# Editing a minibinder against a recombinase-family protein

The target was a resolvase/invertase-type recombinase catalytic domain-containing protein from Eubacteriales, possibly one domain of it. The site comprised a strand near its C-terminus, the preceding loop and neighbouring surface.

Target sequence: MPKCCLYCRVDGASTESNRLAMNQQLTALRSLAGQLGFSISAEMLQYESGLDANRQSIRTLIRDARHGVYDRVLVMNGDRLARDAEGLAAIGEKLTAAGVWFYCPDGEIDLAPAYSHGYFRVATMEQTM

Starting 63-residue minibinder: GIRVTWADVTYRELRAILRDFGVPPSEFVREMRESQRRSPEPPVTFQDARGRILIVWLLSLPQ

Predicted starting complex, target first:
């Protein structure tokens, strides 16, 4: 069973309103993990700005991925990881290099931008009996 | 017998194929970058535990 991390982030402090928003994310991502058949090995609930792409929560996320704690990351959208495209690309590249696949409620997402707009030909060959 | 199938796909569709073959995203990106260092660019090739062979050509990569 693939292992996943649920990464939730809300801008600002842990006010009552922000805790409700956080719980909505967590509930949705727990449901998504169940639908995908993933085992939850980590949940990260961060009350912080996404403007610093090198914040401690991101460094922890990347370190744990490199150590094999999980190989799937579930987020509501890419904005949870970073508020700007440059920061998101940097985080996505590091996690992708660690073997991580990304998911949101709308399906698998690609945060490794080098090939995101690519078009490919694929051939599959297999032996039949 | 050998079964061979072809498709032209977006990266989103390719990711599903890579996942089915057990090819990590980091391995695909590394191999594709190495392929792009050559002229003409060779395809990248993977083999899964069942012995299936996956061959991938980059057809276009717009800016």
């Amino acid at each position: 069973m693939p292992k996943c991390c649920l990464y939730c982030r809300v801008d600002g402090a842990s006010t009552e309103s922000n805790r409700l928003a956080m719980n909505q994310q967590l509930t949705a991502l727990r449901s998504l993990a169940g639908q995908l058949g993933f085992s939850i090995s980590a949940e990260m609930l961060q009350y912080e700005s996404g403007l610093d792409a090198n914040r401690q929560s991101i460094r922890t996320l990347i370190r744990d991925a490199r150590h094999g704690v999980y190989d799937r990351v579930l987020v509501m959208n890419g904005d949870r990881l970073a508020r700007d495209a440059e920061g998101l690309a940097a985080i996505g590249e590091k996690l992708t290099a660690a073997g991580v696949w990304f998911y949101c409620p709308d399906g698998e997402i690609d945060l490794a931008p080098a090939y995101s707009h690519g078009y490919f030909r694929v051939a599959t060959m297999e032996q039949t009996m | 017998g050998i079964r061979v199938t072809w498709a032209d796909v977006t990266y989103r569709e390719l990711r599903a194929i890579l996942r089915d073959f057990g090819v990590p995203p980091s391995e695909f990106v590394r191999e594709m970058r190495e392929s792009q260092r050559r002229s003409p660019e060779p395809p990248v090739t993977f083999q899964d535990a069942r012995g299936r062979i996956l061959i991938v050509w980059l057809l276009s990569l717009p800016q």

Binder strands 1 and 3 paired with the target strand running from Y119 to T128, while two binder helices met the adjacent surface. All structures, and all gains, losses and ties in binding, were computed rather than measured. Each candidate was made from, and compared with, the parent sequence, meaning the best design so far.

## P25Q and R33K

The model predicted greatly improved binding for P25Q with R33K, both in helix 2. P25 had rested against target T96, G99 and W101; Q25 instead hydrogen-bonded to the backbone of target I109 and L111. K33 gave up a salt bridge to target E93. Glutamine's amide, offering bonds that proline cannot, plausibly helped, although the edits were not separated. This candidate became the parent sequence.

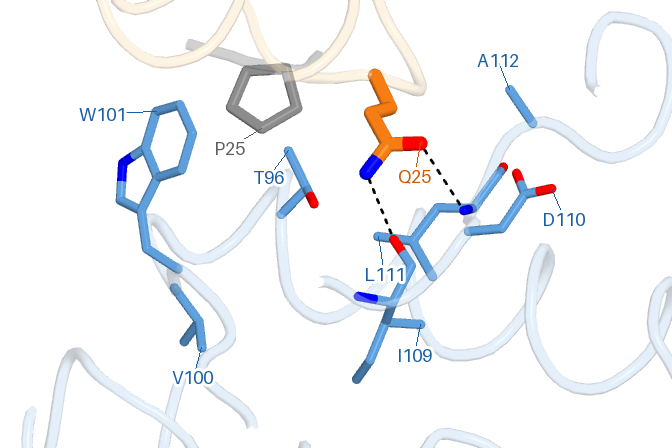
P25Q, with the old side chain gray, the new one orange, and target residues including T96, W101, I109 and L111 blue. These views use one predicted model apiece and draw its polar contacts as dashes; only those that persist from model to model count as bonds in the text.

## F21L and S26D

Predicted binding after F21L and S26D was much weaker. In helix 1, the smaller leucine lost phenylalanine's contact with target T124. In helix 2, D26 added contact with target T96 but placed a negative charge beside target E93. Either could have been costly, and neither edit was kept.

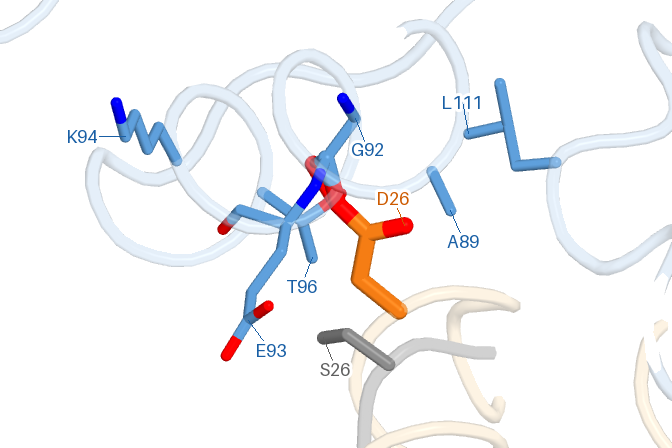
S26D with target E93 and T96.

## A7R and L61H

A7R with L61H had little effect on computed binding. Position 7 in strand 1 kept its backbone hydrogen bond to target V122, which needs no particular side chain. Loop residue 61 lost its packing against target Y115. The parent sequence stayed.

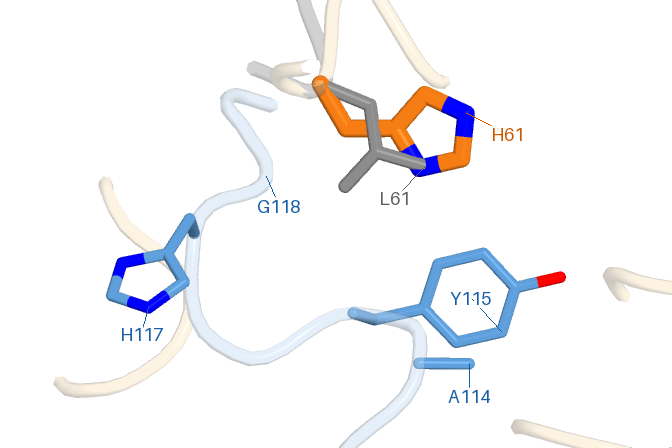
L61H with target A114, Y115, H117 and G118.

## Q25I and I55H

Modelling of Q25I with I55H showed greatly impaired binding. Isoleucine, lacking an amide, lost the hydrogen bonds to target I109 and L111, while H55 preserved strand 3's pairing with target A123. This pointed tentatively to position 25, and the candidate was dropped.

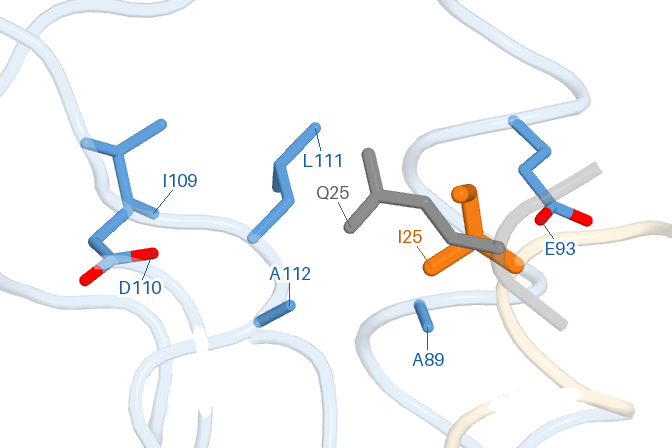
Q25I with target A89, E93, I109 and L111.

## W6V

Binding after W6V was predicted to be weaker. The strand 1 tryptophan had covered target A123, whereas valine touched target R121. A broad ring probably shielded the paired strands better, and W6 was retained.

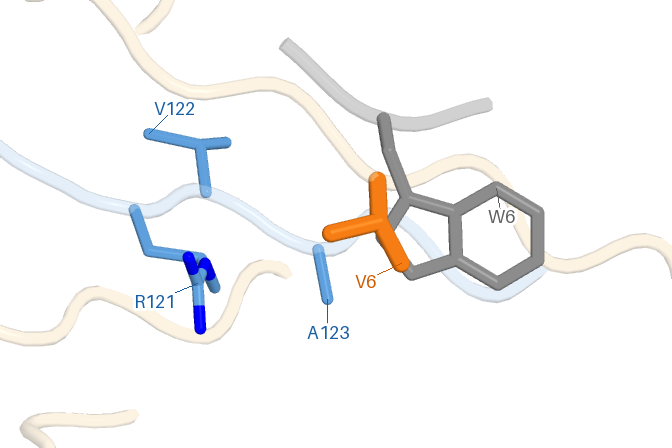
W6V with target R121, V122 and A123.

## Y11F

Y11F greatly improved predicted binding. The helix 1 ring still lay against target A112, Y115, S116 and F120 and now also touched D110, which gained a salt bridge to binder R15. Removing the hydroxyl may have spared a polar group an unfavourable burial and let the target loop settle closer. The edit was carried forward.

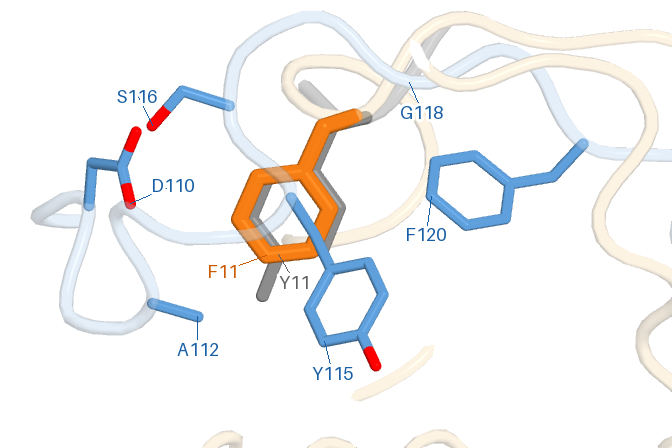
Y11F with target D110, A112, Y115, S116 and F120.

## R19Y and L54I

For R19Y with L54I, the model gave greatly impaired binding. R19 in helix 1 had touched target W101, hydrogen-bonded to F102 and Y103, and formed a salt bridge with E108. Uncharged, less flexible tyrosine held none of these, a loss that apparently outweighed the new contact between I54 in strand 3 and target V122. Both edits were discarded.

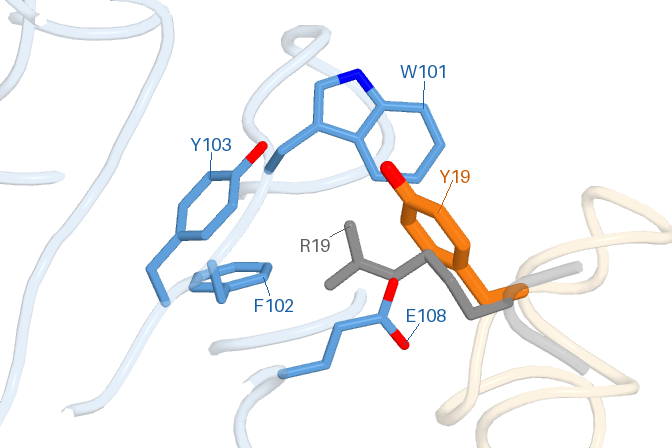
R19Y with target W101, F102, Y103 and E108.

## I2V

Computed binding after I2V was about the same. Both side chains in strand 1 only grazed the target around E126 to T128, so removing one carbon presumably mattered little. The parent sequence was unchanged.

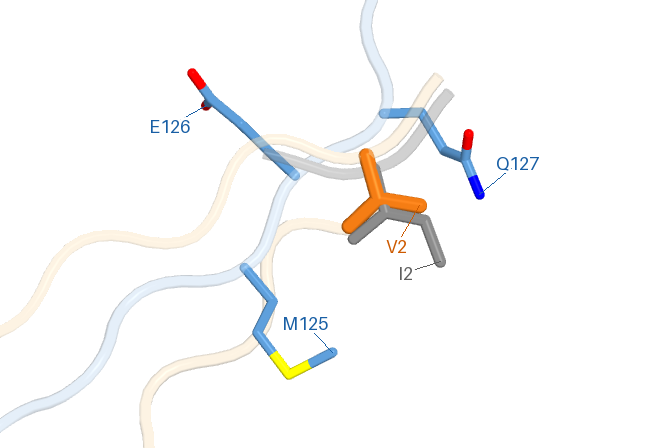
I2V with target M125, E126 and Q127.

## F28L

F28L had no clear effect on predicted binding. Yet this helix 2 position lost its packing against target Y115 and F120, and binder K33 and Q36 each lost an interaction with Y115. The contacts did not explain this tolerance. The parent sequence kept F28.

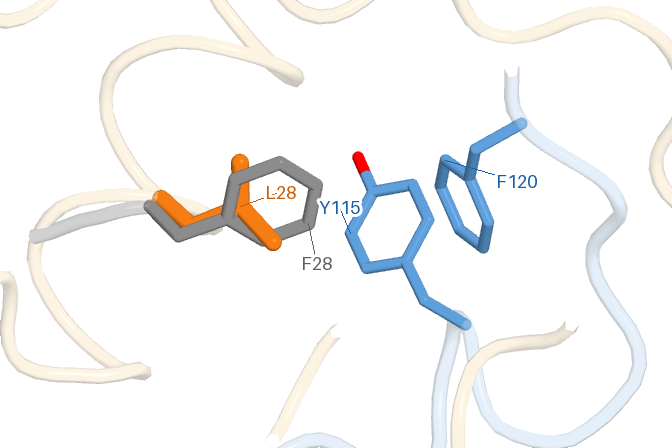
F28L with target Y115 and F120.

## F21L and R52H

The prediction for F21L with R52H was greatly impaired binding. L21 again lost target T124. H52 in strand 3 still touched target E126, although binder R3 lost its salt bridge there. Suspicion fell on the recurring F21L, without proof, and the candidate was set aside.

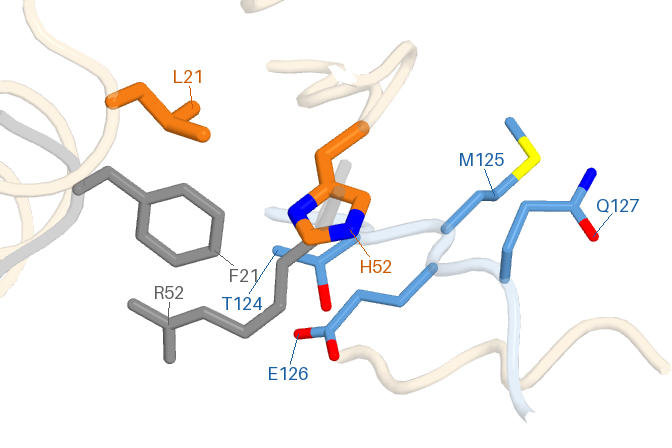
R52H and F21L with target T124, M125, E126 and Q127.

## I2R and P24L

Modelled binding after I2R and P24L was weaker. Position 2 remained peripheral, and loop residue 24 still met target T96 and W101. Binder G1 lost a hydrogen bond to target T128, but the contacts offered no clear cause; proline's rigidity may have been useful. Neither edit was adopted.

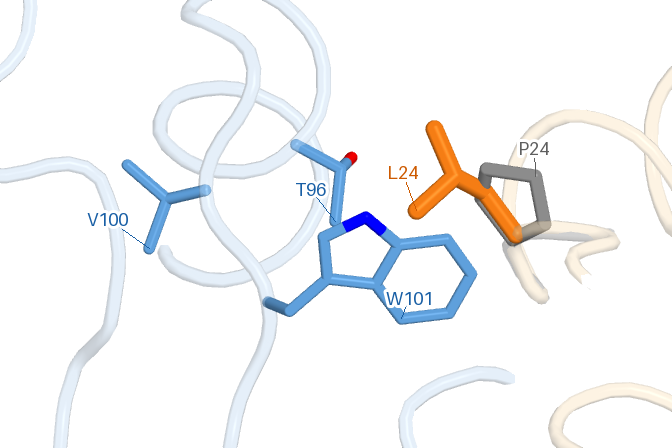
P24L with target T96, V100 and W101.

## R3Y and R15P

R3Y with R15P greatly weakened predicted binding, and the binder could not be placed reliably. In the parent sequence, which was retained, R3 and R15 formed salt bridges with target E126 and D110, respectively. Both charges were removed, and proline, having no backbone NH, may also have disrupted helix 1.

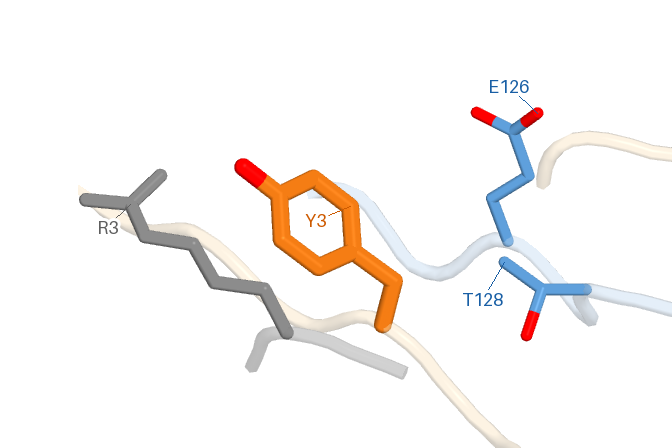
R3Y with target E126 and T128.

## V4T and R19K

The model indicated improved binding for V4T with R19K. T4 in strand 1 touched target M125, as valine had. Unlike the earlier tyrosine, K19 preserved the salt bridge to target E108 and the bond to the F102 backbone. That suggested why lysine was tolerated, but did not explain the gain. Both edits entered the parent sequence.

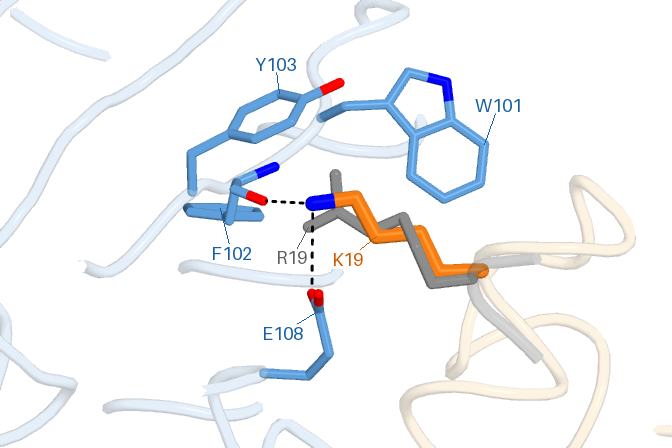
R19K with target W101, F102, Y103 and E108.

## R15K and G22K

Binding after R15K and G22K was expected to be much weaker. R15 had linked the backbone of target E108 with the carboxylate of D110. Neither K15 nor loop residue K22 made a lasting contact, and binder K19 lost several. Lysine perhaps could not replace arginine's branched array of hydrogen-bond donors, or the loop needed glycine's flexibility. The candidate was dropped.

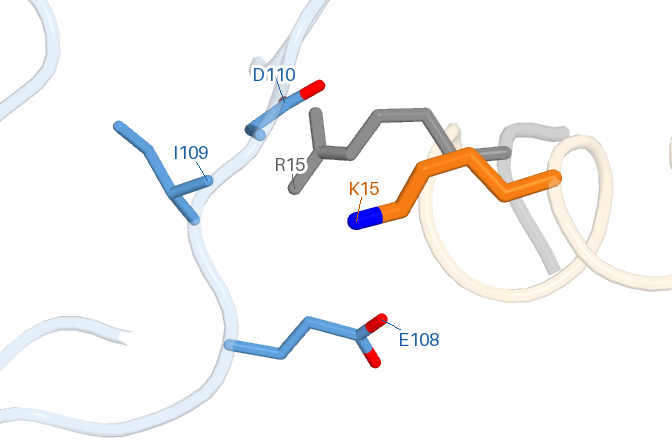
R15K with target E108, I109 and D110.

## Q25L

Q25L greatly weakened computed binding and was not kept. Like isoleucine before it, leucine lost the bonds to target I109 and L111 and lay toward A89 and E93. This single edit supported the inference that glutamine's amide mattered here and that new nonpolar packing could not replace it.

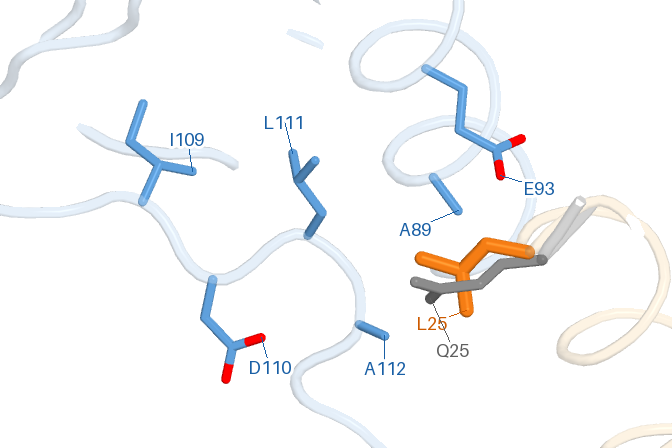
Q25L with target A89, E93, I109 and L111.

## F21L and L61F

Modelling of F21L with L61F gave greatly impaired binding. Contact with target T124 vanished again. F61 lay against target Y115 and G118, while binder K33 lost its hydrogen bond to Y115. Either edit could have contributed, and the parent sequence stood.

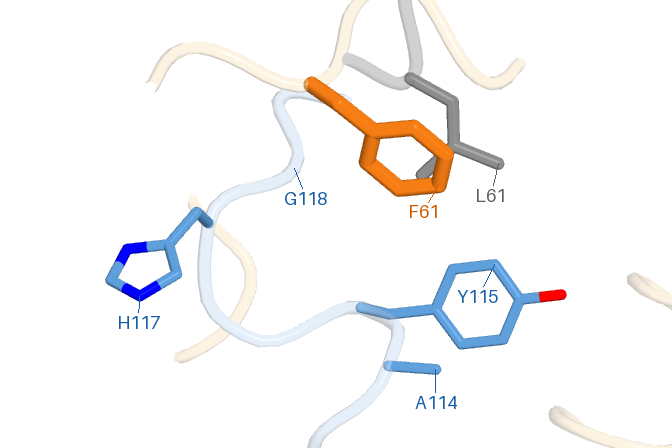
L61F with target A114, Y115, H117 and G118.

## L61F and P62K

Predicted binding after L61F and P62K was much weaker. These loop positions lost their packing against target Y115 and H117, respectively, and binder F11 and R15 also lost contacts. A bulkier ring or the loss of proline's constraint may have shifted the fit. Both edits were discarded.

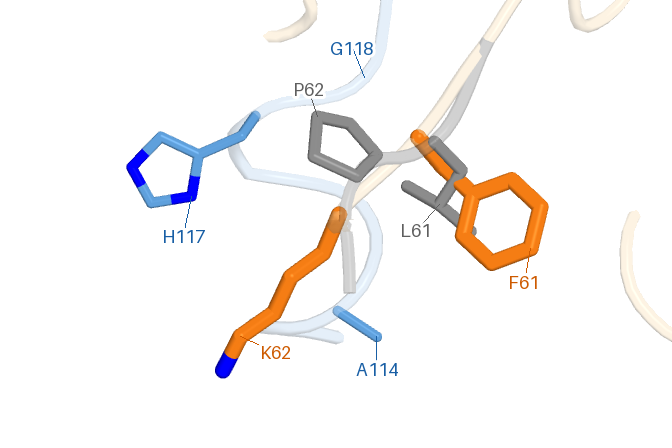
L61F and P62K with target A114, H117 and G118, the old binder laid onto the new pose.

## L59I

L59I left modelled binding essentially unchanged. In strand 3, isoleucine kept the backbone bond to target Y119 and the packing against Y119, F120 and R121, as suited a swap between hydrophobic isomers. The parent sequence retained L59.

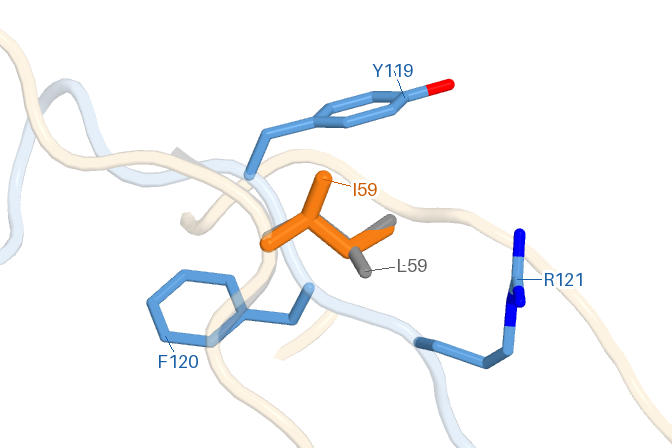
L59I with target Y119, F120 and R121.

## I55M and L59M

The model predicted greatly impaired binding for I55M with L59M. Both positions kept their contacts, and M55 added target M125, but binder K19 lost contacts with target W101, F102 and Y103. Local contacts did not explain the result; flexible methionines may have altered how the binder sat. The candidate was not adopted.

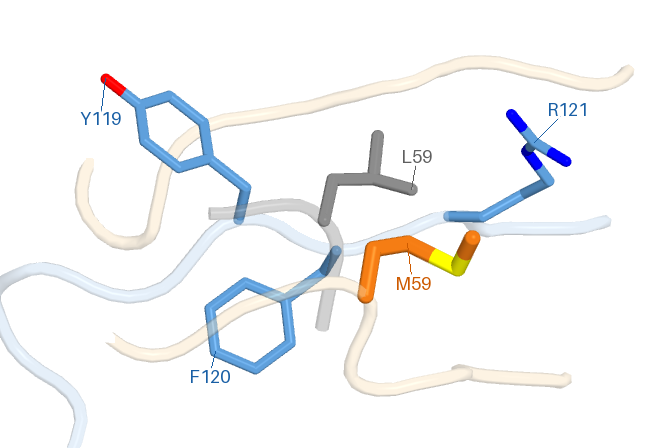
L59M with target Y119, F120 and R121.

## T4, F11, K19, Q25 and K33 together

The best design overall carried V4T, Y11F, R19K, P25Q and R33K. Its predicted binding was far better than that of the starting design, and its interface was modelled with confidence.

Final sequence: GIRTTWADVTFRELRAILKDFGVPQSEFVREMKESQRRSPEPPVTFQDARGRILIVWLLSLPQ

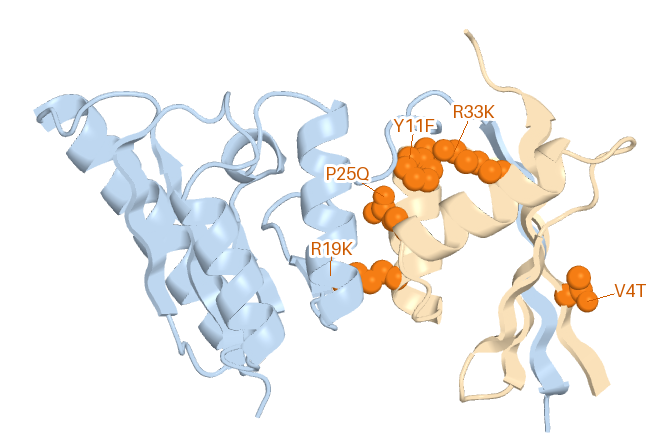
The final complex, with the target pale blue, the binder pale orange and side chains that differ from the start as orange spheres.

## What the target wants from a binder

The predictions favoured a binder that paired two strands with target Y119 to T128 and used its helices to hold the preceding loop. At binder position 11, phenylalanine was preferred to tyrosine beside target Y115 and F120. At position 25, an amide able to bond to the backbone of target I109 and L111 was preferred to an aliphatic side chain, and at position 6, tryptophan to valine. Single edits supported all three preferences.

Paired edits suggested, less certainly, arginine at binder position 15 for target D110, a flexible positive side chain at 19 for target E108 and F102, and phenylalanine at 21 for target T124. Binder positions 2, 7, 28 and 59 tolerated at least one substitution.

The predictions argued against leucine at binder position 21, tyrosine at 19 and proline or lysine at 15. Candidates that introduced F61 or replaced binder G22, P24, I55 or P62 also fared worse, though always alongside another edit.